Biochemist: The target is an acyl carrier protein from Bacillota: MMSRKEIMDKIQDIFRNNFDDDTLIITESTSAQDIEDWDSFEQMRLIVAMEHEFKIKLDIRAVAALKDVGDMSRLIEKKLSIAQ
The starting binder is a nanobody: QVQLQESGGGSVQPGGSLTLSCAASGYPLSDLNMGWFRQAPGKENEGVAAISASDDLTTYADSVKGRFTISRDNAKDTVYLRMNSLKPEDTAIYYCASIVPGRRYYLPFAYWGQGTQVTVSS
With each chain numbered sequentially, rather than by an antibody scheme, how does it sit?

Structural biologist: All structures and binding effects here are computed predictions, not experimental findings. The binder's CDR2 covers target Phe41, Met44 and Arg45 on one helix, with CDR1 and CDR3 around target Ser40. The framework also participates: binder Asn45 makes backbone hydrogen bonds with target Asp59 and Ile60, while binder Glu44 and Glu46 form salt bridges with target Lys79 and Lys57, respectively.

Biochemist: In CDR2, Leu57 rests against target Phe41. Would Leu57 to Tyr make binding worse or better?

Structural biologist: Much worse, by prediction. No reliable binding arrangement emerges; perhaps the larger ring crowds Phe41.

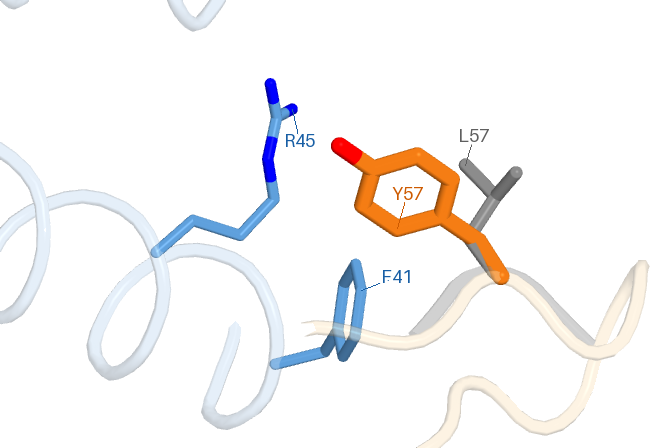
Leu57 to Tyr overlaid on the earlier pose, with the old side chain gray, the new orange, and target Phe41 and Arg45 blue. The close-ups each come from a single predicted structure, whose polar contacts are dashed; the description keeps to bonds found in a majority of the models.

Biochemist: CDR1's Asn33 hydrogen-bonds to target Asp39 and Ser40 and touches Phe41. What do you expect from Asn33 to Tyr?

Structural biologist: Binding is likely to be severely impaired. The binder's placement becomes uncertain, and tyrosine is probably too long to reproduce the amide's hydrogen bonds.

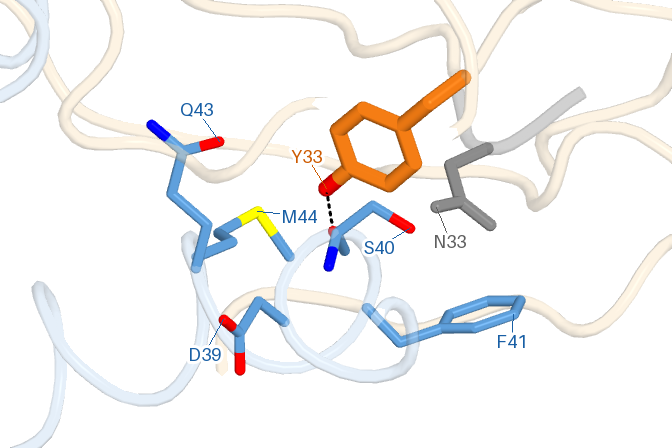
Asn33 to Tyr beside target Asp39, Ser40 and Phe41.

Biochemist: Phe109 in CDR3 only grazes target Ser40. Would Phe109 to Gln disrupt binding?

Structural biologist: Yes, heavy disruption is predicted, with no convincing complex. That faint contact doesn't explain it, though the ring might support the loop's shape.

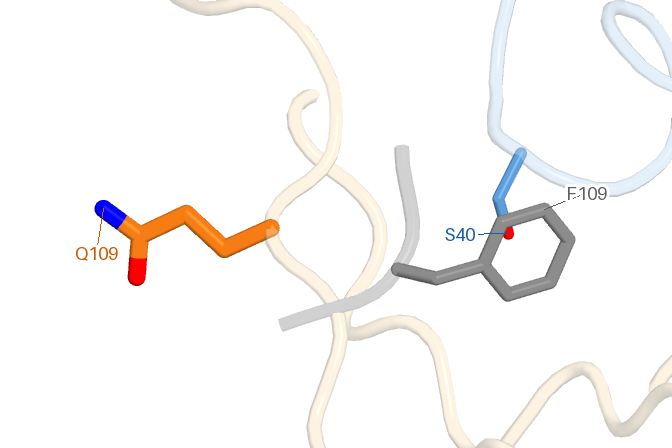
Phe109 to Gln overlaid on the earlier pose, near target Ser40.

Biochemist: CDR2's Thr59 nestles against target Phe41, Met44 and Arg45. Which way does affinity move with Thr59 to Gln?

Structural biologist: Sharply downward in the model, leaving no dependable pose. A longer polar chain may not fit where compact, branched threonine does.

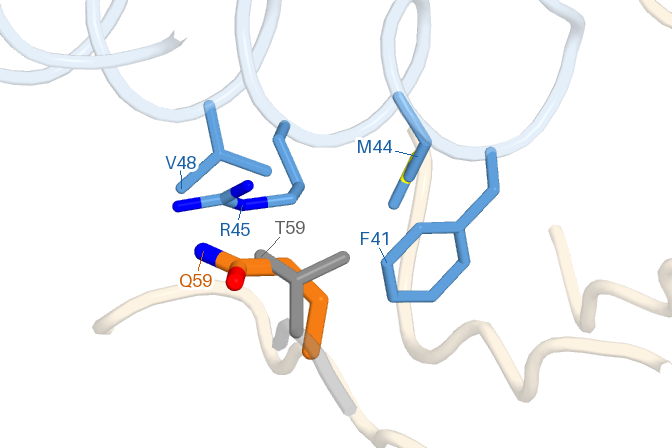
Thr59 to Gln among target Phe41, Met44 and Arg45.

Biochemist: At that same spot, would Thr59 to Asp hurt how the binder sticks?

Structural biologist: Yes, it's predicted to hurt badly, and the docking is again unresolved. Despite target Arg45 nearby, burying a charge against hydrophobic neighbours is probably costly.

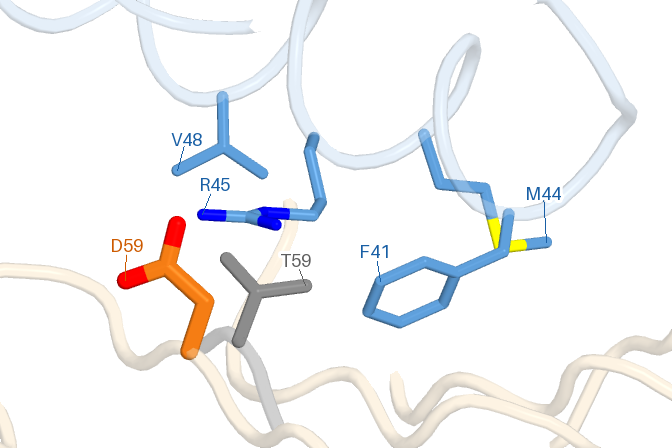
Thr59 to Asp among target Phe41, Met44 and Arg45.

Biochemist: Ser52 in CDR2 also touches target Phe41. Does Ser52 to Pro give a stronger binder, a weaker one, or no change?

Structural biologist: A far weaker predicted binder, with no clear placement. Proline restricts the backbone and removes its amide hydrogen, which could distort CDR2.

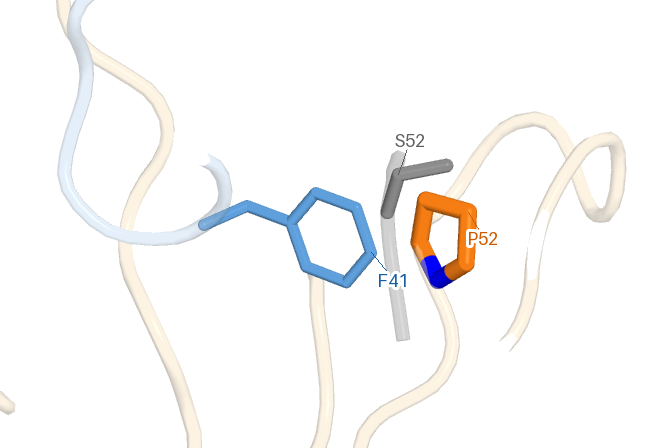
Ser52 to Pro beside target Phe41.

Biochemist: CDR3's Tyr105 lightly brushes target Ala32, Trp38, Asp39 and Ser40. Would Tyr105 to Leu be better or worse?

Structural biologist: Neither; computed binding is about the same. Leucine settles against all four and target Gln43, but the added contacts bring no evident benefit, so tyrosine stays.

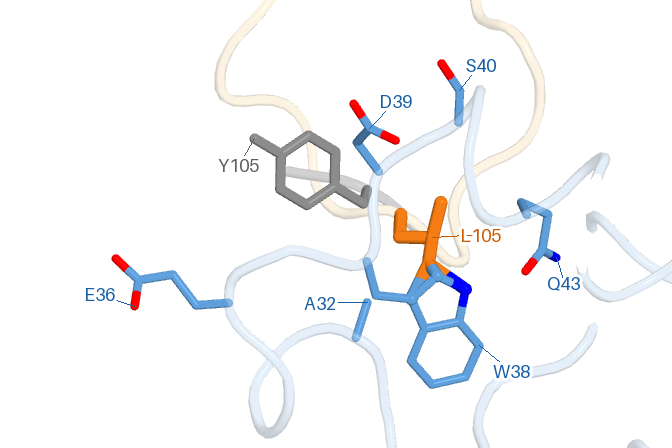
Tyr105 to Leu near target Ala32, Trp38, Asp39, Ser40 and Gln43.

Biochemist: What is the expected outcome of Tyr105 to Arg, replacing that same lightly touching ring?

Structural biologist: Likely impaired relative to the start, which remains the working design. Without a trustworthy pose the cause is unclear, but nearby target Asp39 doesn't guarantee that a positive charge helps.

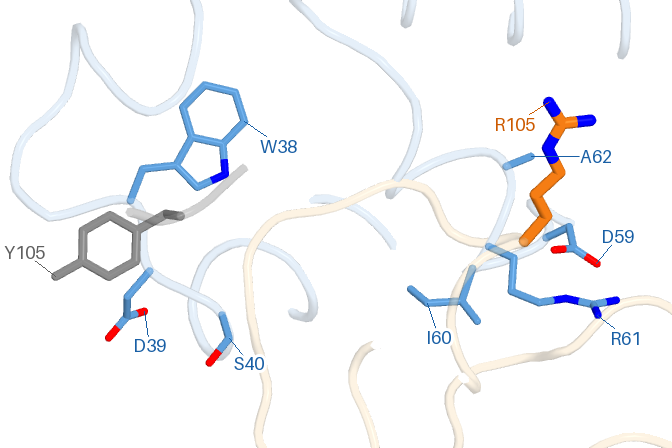
Tyr105 to Arg overlaid on the earlier pose, with target Trp38, Asp39 and Ser40.

Biochemist: Pro108 in CDR3 lies against target Gln43 and Ala64. Would Pro108 to Tyr disrupt binding?

Structural biologist: No, it enhances predicted binding and enters the working design. Tyrosine retains only the Ala64 contact, while binder Leu107 gains target Ala32 and Trp38. The benefit may come partly from reseating the loop.

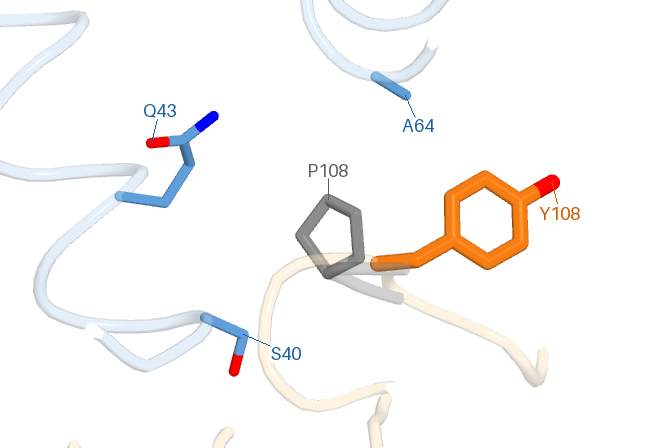
Pro108 to Tyr near target Ser40, Gln43 and Ala64.

Biochemist: CDR3's Pro101 has no consistent target contact. Where does Pro101 to Leu take affinity?

Structural biologist: Steeply downward, the model suggests, with no well-defined complex. Proline's rigidity may organize CDR3 without any need to touch the target.

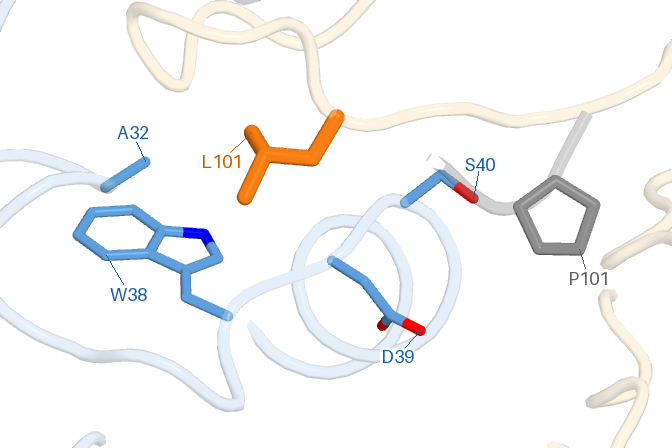
Pro101 to Leu overlaid on the earlier pose, with target Trp38, Asp39 and Ser40.

Biochemist: Leu107 in CDR3 now meets target Ala32, Trp38, Asp39 and Gln43. Would Leu107 to Thr hurt?

Structural biologist: No, it's predicted to help, and it is carried forward alongside Tyr108. Threonine gives up Ala32 but keeps the others. Its smaller, hydroxyl-bearing side chain may better suit this partly polar patch.

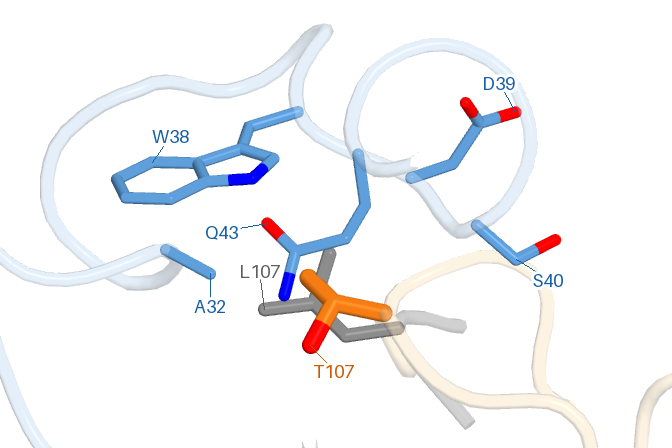
Leu107 to Thr with target Ala32, Trp38, Asp39 and Gln43.

Biochemist: Binder Tyr108 leans on target Ala64. How would you class Tyr108 to Leu: stronger, weaker or unchanged?

Structural biologist: Weaker, as modelled. Leucine touches target Gln43, Ile60 and Ala64, but binder Thr107 loses target Trp38 and Asp39, and binder Asn45 stops packing against Ile60. Those losses plausibly outweigh the local gains.

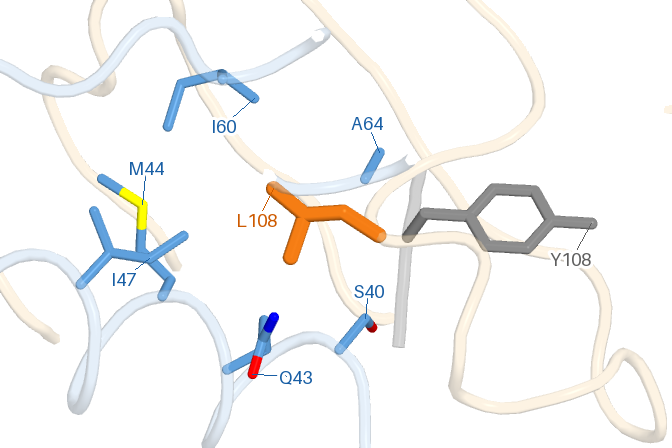
Tyr108 to Leu near target Gln43, Ile60 and Ala64.

Biochemist: CDR2's Ala50 sits against target Phe41 and Met44. Would Ala50 to Tyr worsen or improve binding?

Structural biologist: It's expected to worsen it greatly. No credible pose remains, probably because the ring needs much more room than alanine's methyl group.

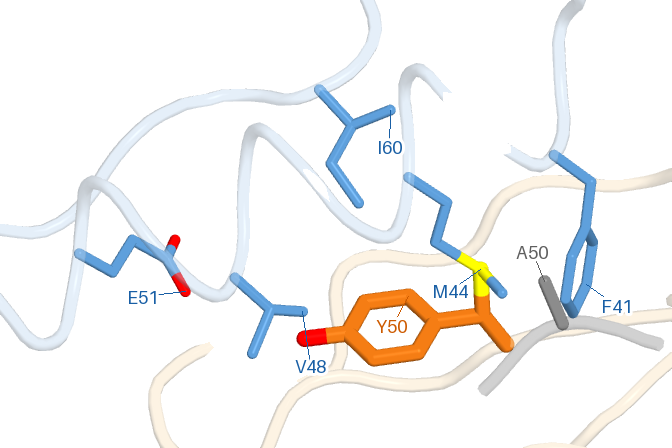
Ala50 to Tyr beside target Phe41 and Met44.

Biochemist: Binder Thr107 contacts target Trp38, Asp39 and Gln43. How should Thr107 to Ala compare with the working design?

Structural biologist: Predicted binding is impaired. Alanine merely skims those residues and target Ser40, suggesting that this position needs enough bulk to reach the surface.

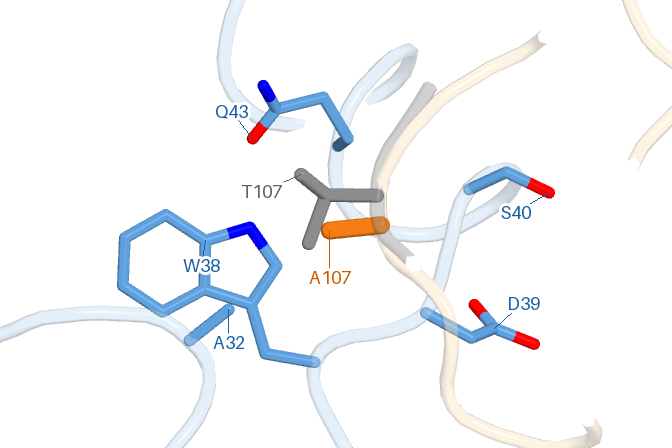
Thr107 to Ala near target Trp38, Asp39, Ser40 and Gln43.

Biochemist: Binder Leu57 still rests on target Phe41. Would Leu57 to Arg disrupt binding?

Structural biologist: No, modelled binding improves, and the working design takes this mutation. Arginine keeps the Phe41 contact and forms a salt bridge with target Glu42, which presumably outweighs repulsion from nearby target Arg45. Framework Trp112 also gains contact with target Ile60.

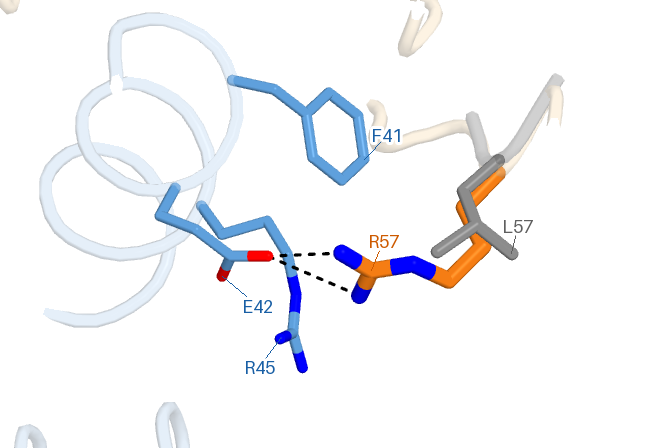
Leu57 to Arg with target Phe41, Glu42 and Arg45.

Biochemist: Binder Pro101 still lacks a steady partner. With Arg57 and Thr107 in the binder, which way does Pro101 to Leu move affinity?

Structural biologist: Downward in the prediction. The binder shifts, with leucine reaching target Asp39 and new backbone hydrogen bonds forming to target Ser40 and Gln33. However, binder Thr107 loses target Trp38, Asp39 and Gln43, apparently a poor trade.

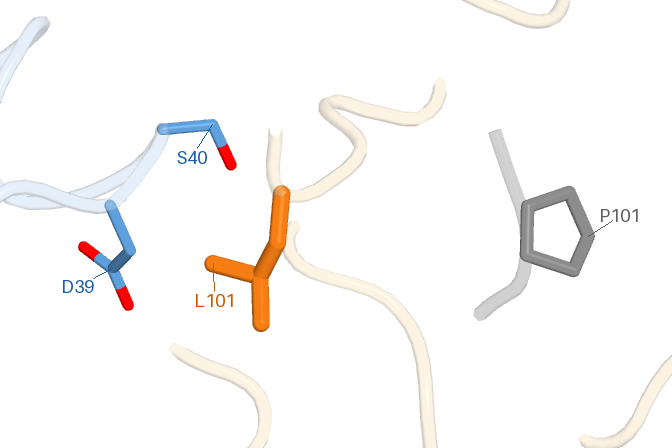
Pro101 to Leu near target Asp39 and Ser40, with the old binder overlaid on the new pose.

Biochemist: Binder Tyr108 still touches target Ala64. Would Tyr108 to Leu hurt in this background?

Structural biologist: Yes, it's predicted to hurt. The pose changes, and leucine exchanges Ala64 for target Ser40 and Gln43. Binder Asn33 loses its hydrogen bond to target Asp39, and binder Asn45 and Thr107 lose packing against target Ile60 and Trp38, respectively. Tyrosine seems to keep the wider interface aligned.

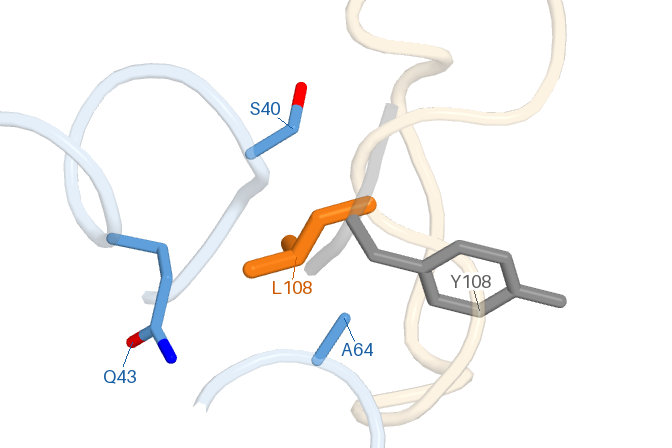
Tyr108 to Leu with target Ser40, Gln43 and Ala64.

Biochemist: CDR3's Arg104 just brushes target Glu36, Asp37 and Asp39. Is Arg104 to Gly stronger, weaker or no change?

Structural biologist: Weaker, by prediction. Glycine grazes target Ala32 and Trp38, and binder Tyr106 gains target Leu66 and Lys67, but binder Thr107 loses its packing. Added flexibility or lost attraction to the acidic patch could be responsible.

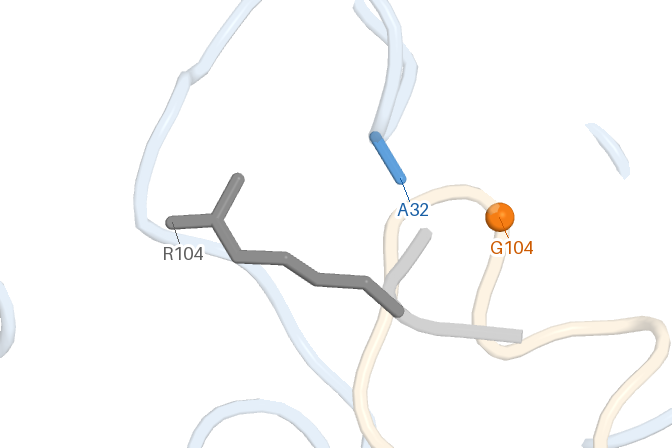
Arg104 to Gly near target Ala32, with the old binder overlaid on the new pose.

Biochemist: Which design comes out best overall?

Structural biologist: The one combining Pro108 to Tyr, Leu107 to Thr and Leu57 to Arg. It is predicted to bind far better than the start, with moderate confidence in its interface.
Its sequence is: QVQLQESGGGSVQPGGSLTLSCAASGYPLSDLNMGWFRQAPGKENEGVAAISASDDRTTYADSVKGRFTISRDNAKDTVYLRMNSLKPEDTAIYYCASIVPGRRYYTYFAYWGQGTQVTVSS

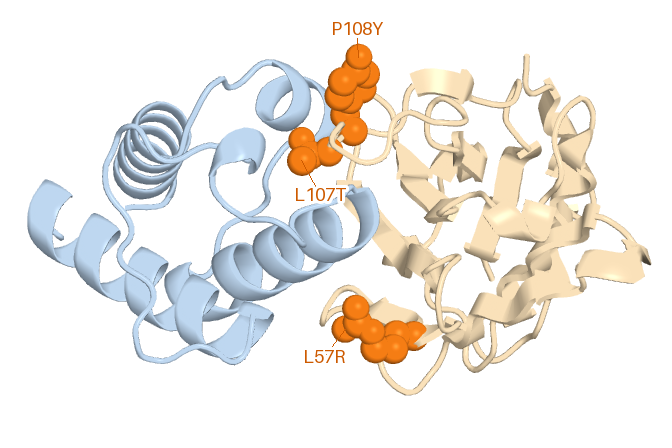
The final complex, with the target pale blue, the binder pale orange and the mutated side chains as orange spheres.

Biochemist: So what does this target want from a binder?

Structural biologist: The predictions favor compact binder residues around target Phe41 and Met44: Ala50, Ser52 and Thr59. Beside them, binder Arg57 supplies both a hydrocarbon stem for packing and a charge for target Glu42, while binder Asn33 offers a short amide to target Asp39 and Ser40.

In CDR3, they favor a modestly sized polar residue at 107, against target Trp38, Asp39 and Gln43, and tyrosine at 108, against target Ala64. The framework's salt bridges and contacts with target Ile60 persist, although no mutation tests them directly.

They argue against bulky rings at binder positions 33, 50 and 57, proline at 52, glutamine or aspartate at 59, and arginine at 105. They also favor keeping binder Pro101, Arg104 and Phe109 despite their sparse contacts, and avoiding mutations that add contacts while pulling binder Thr107 off its patch.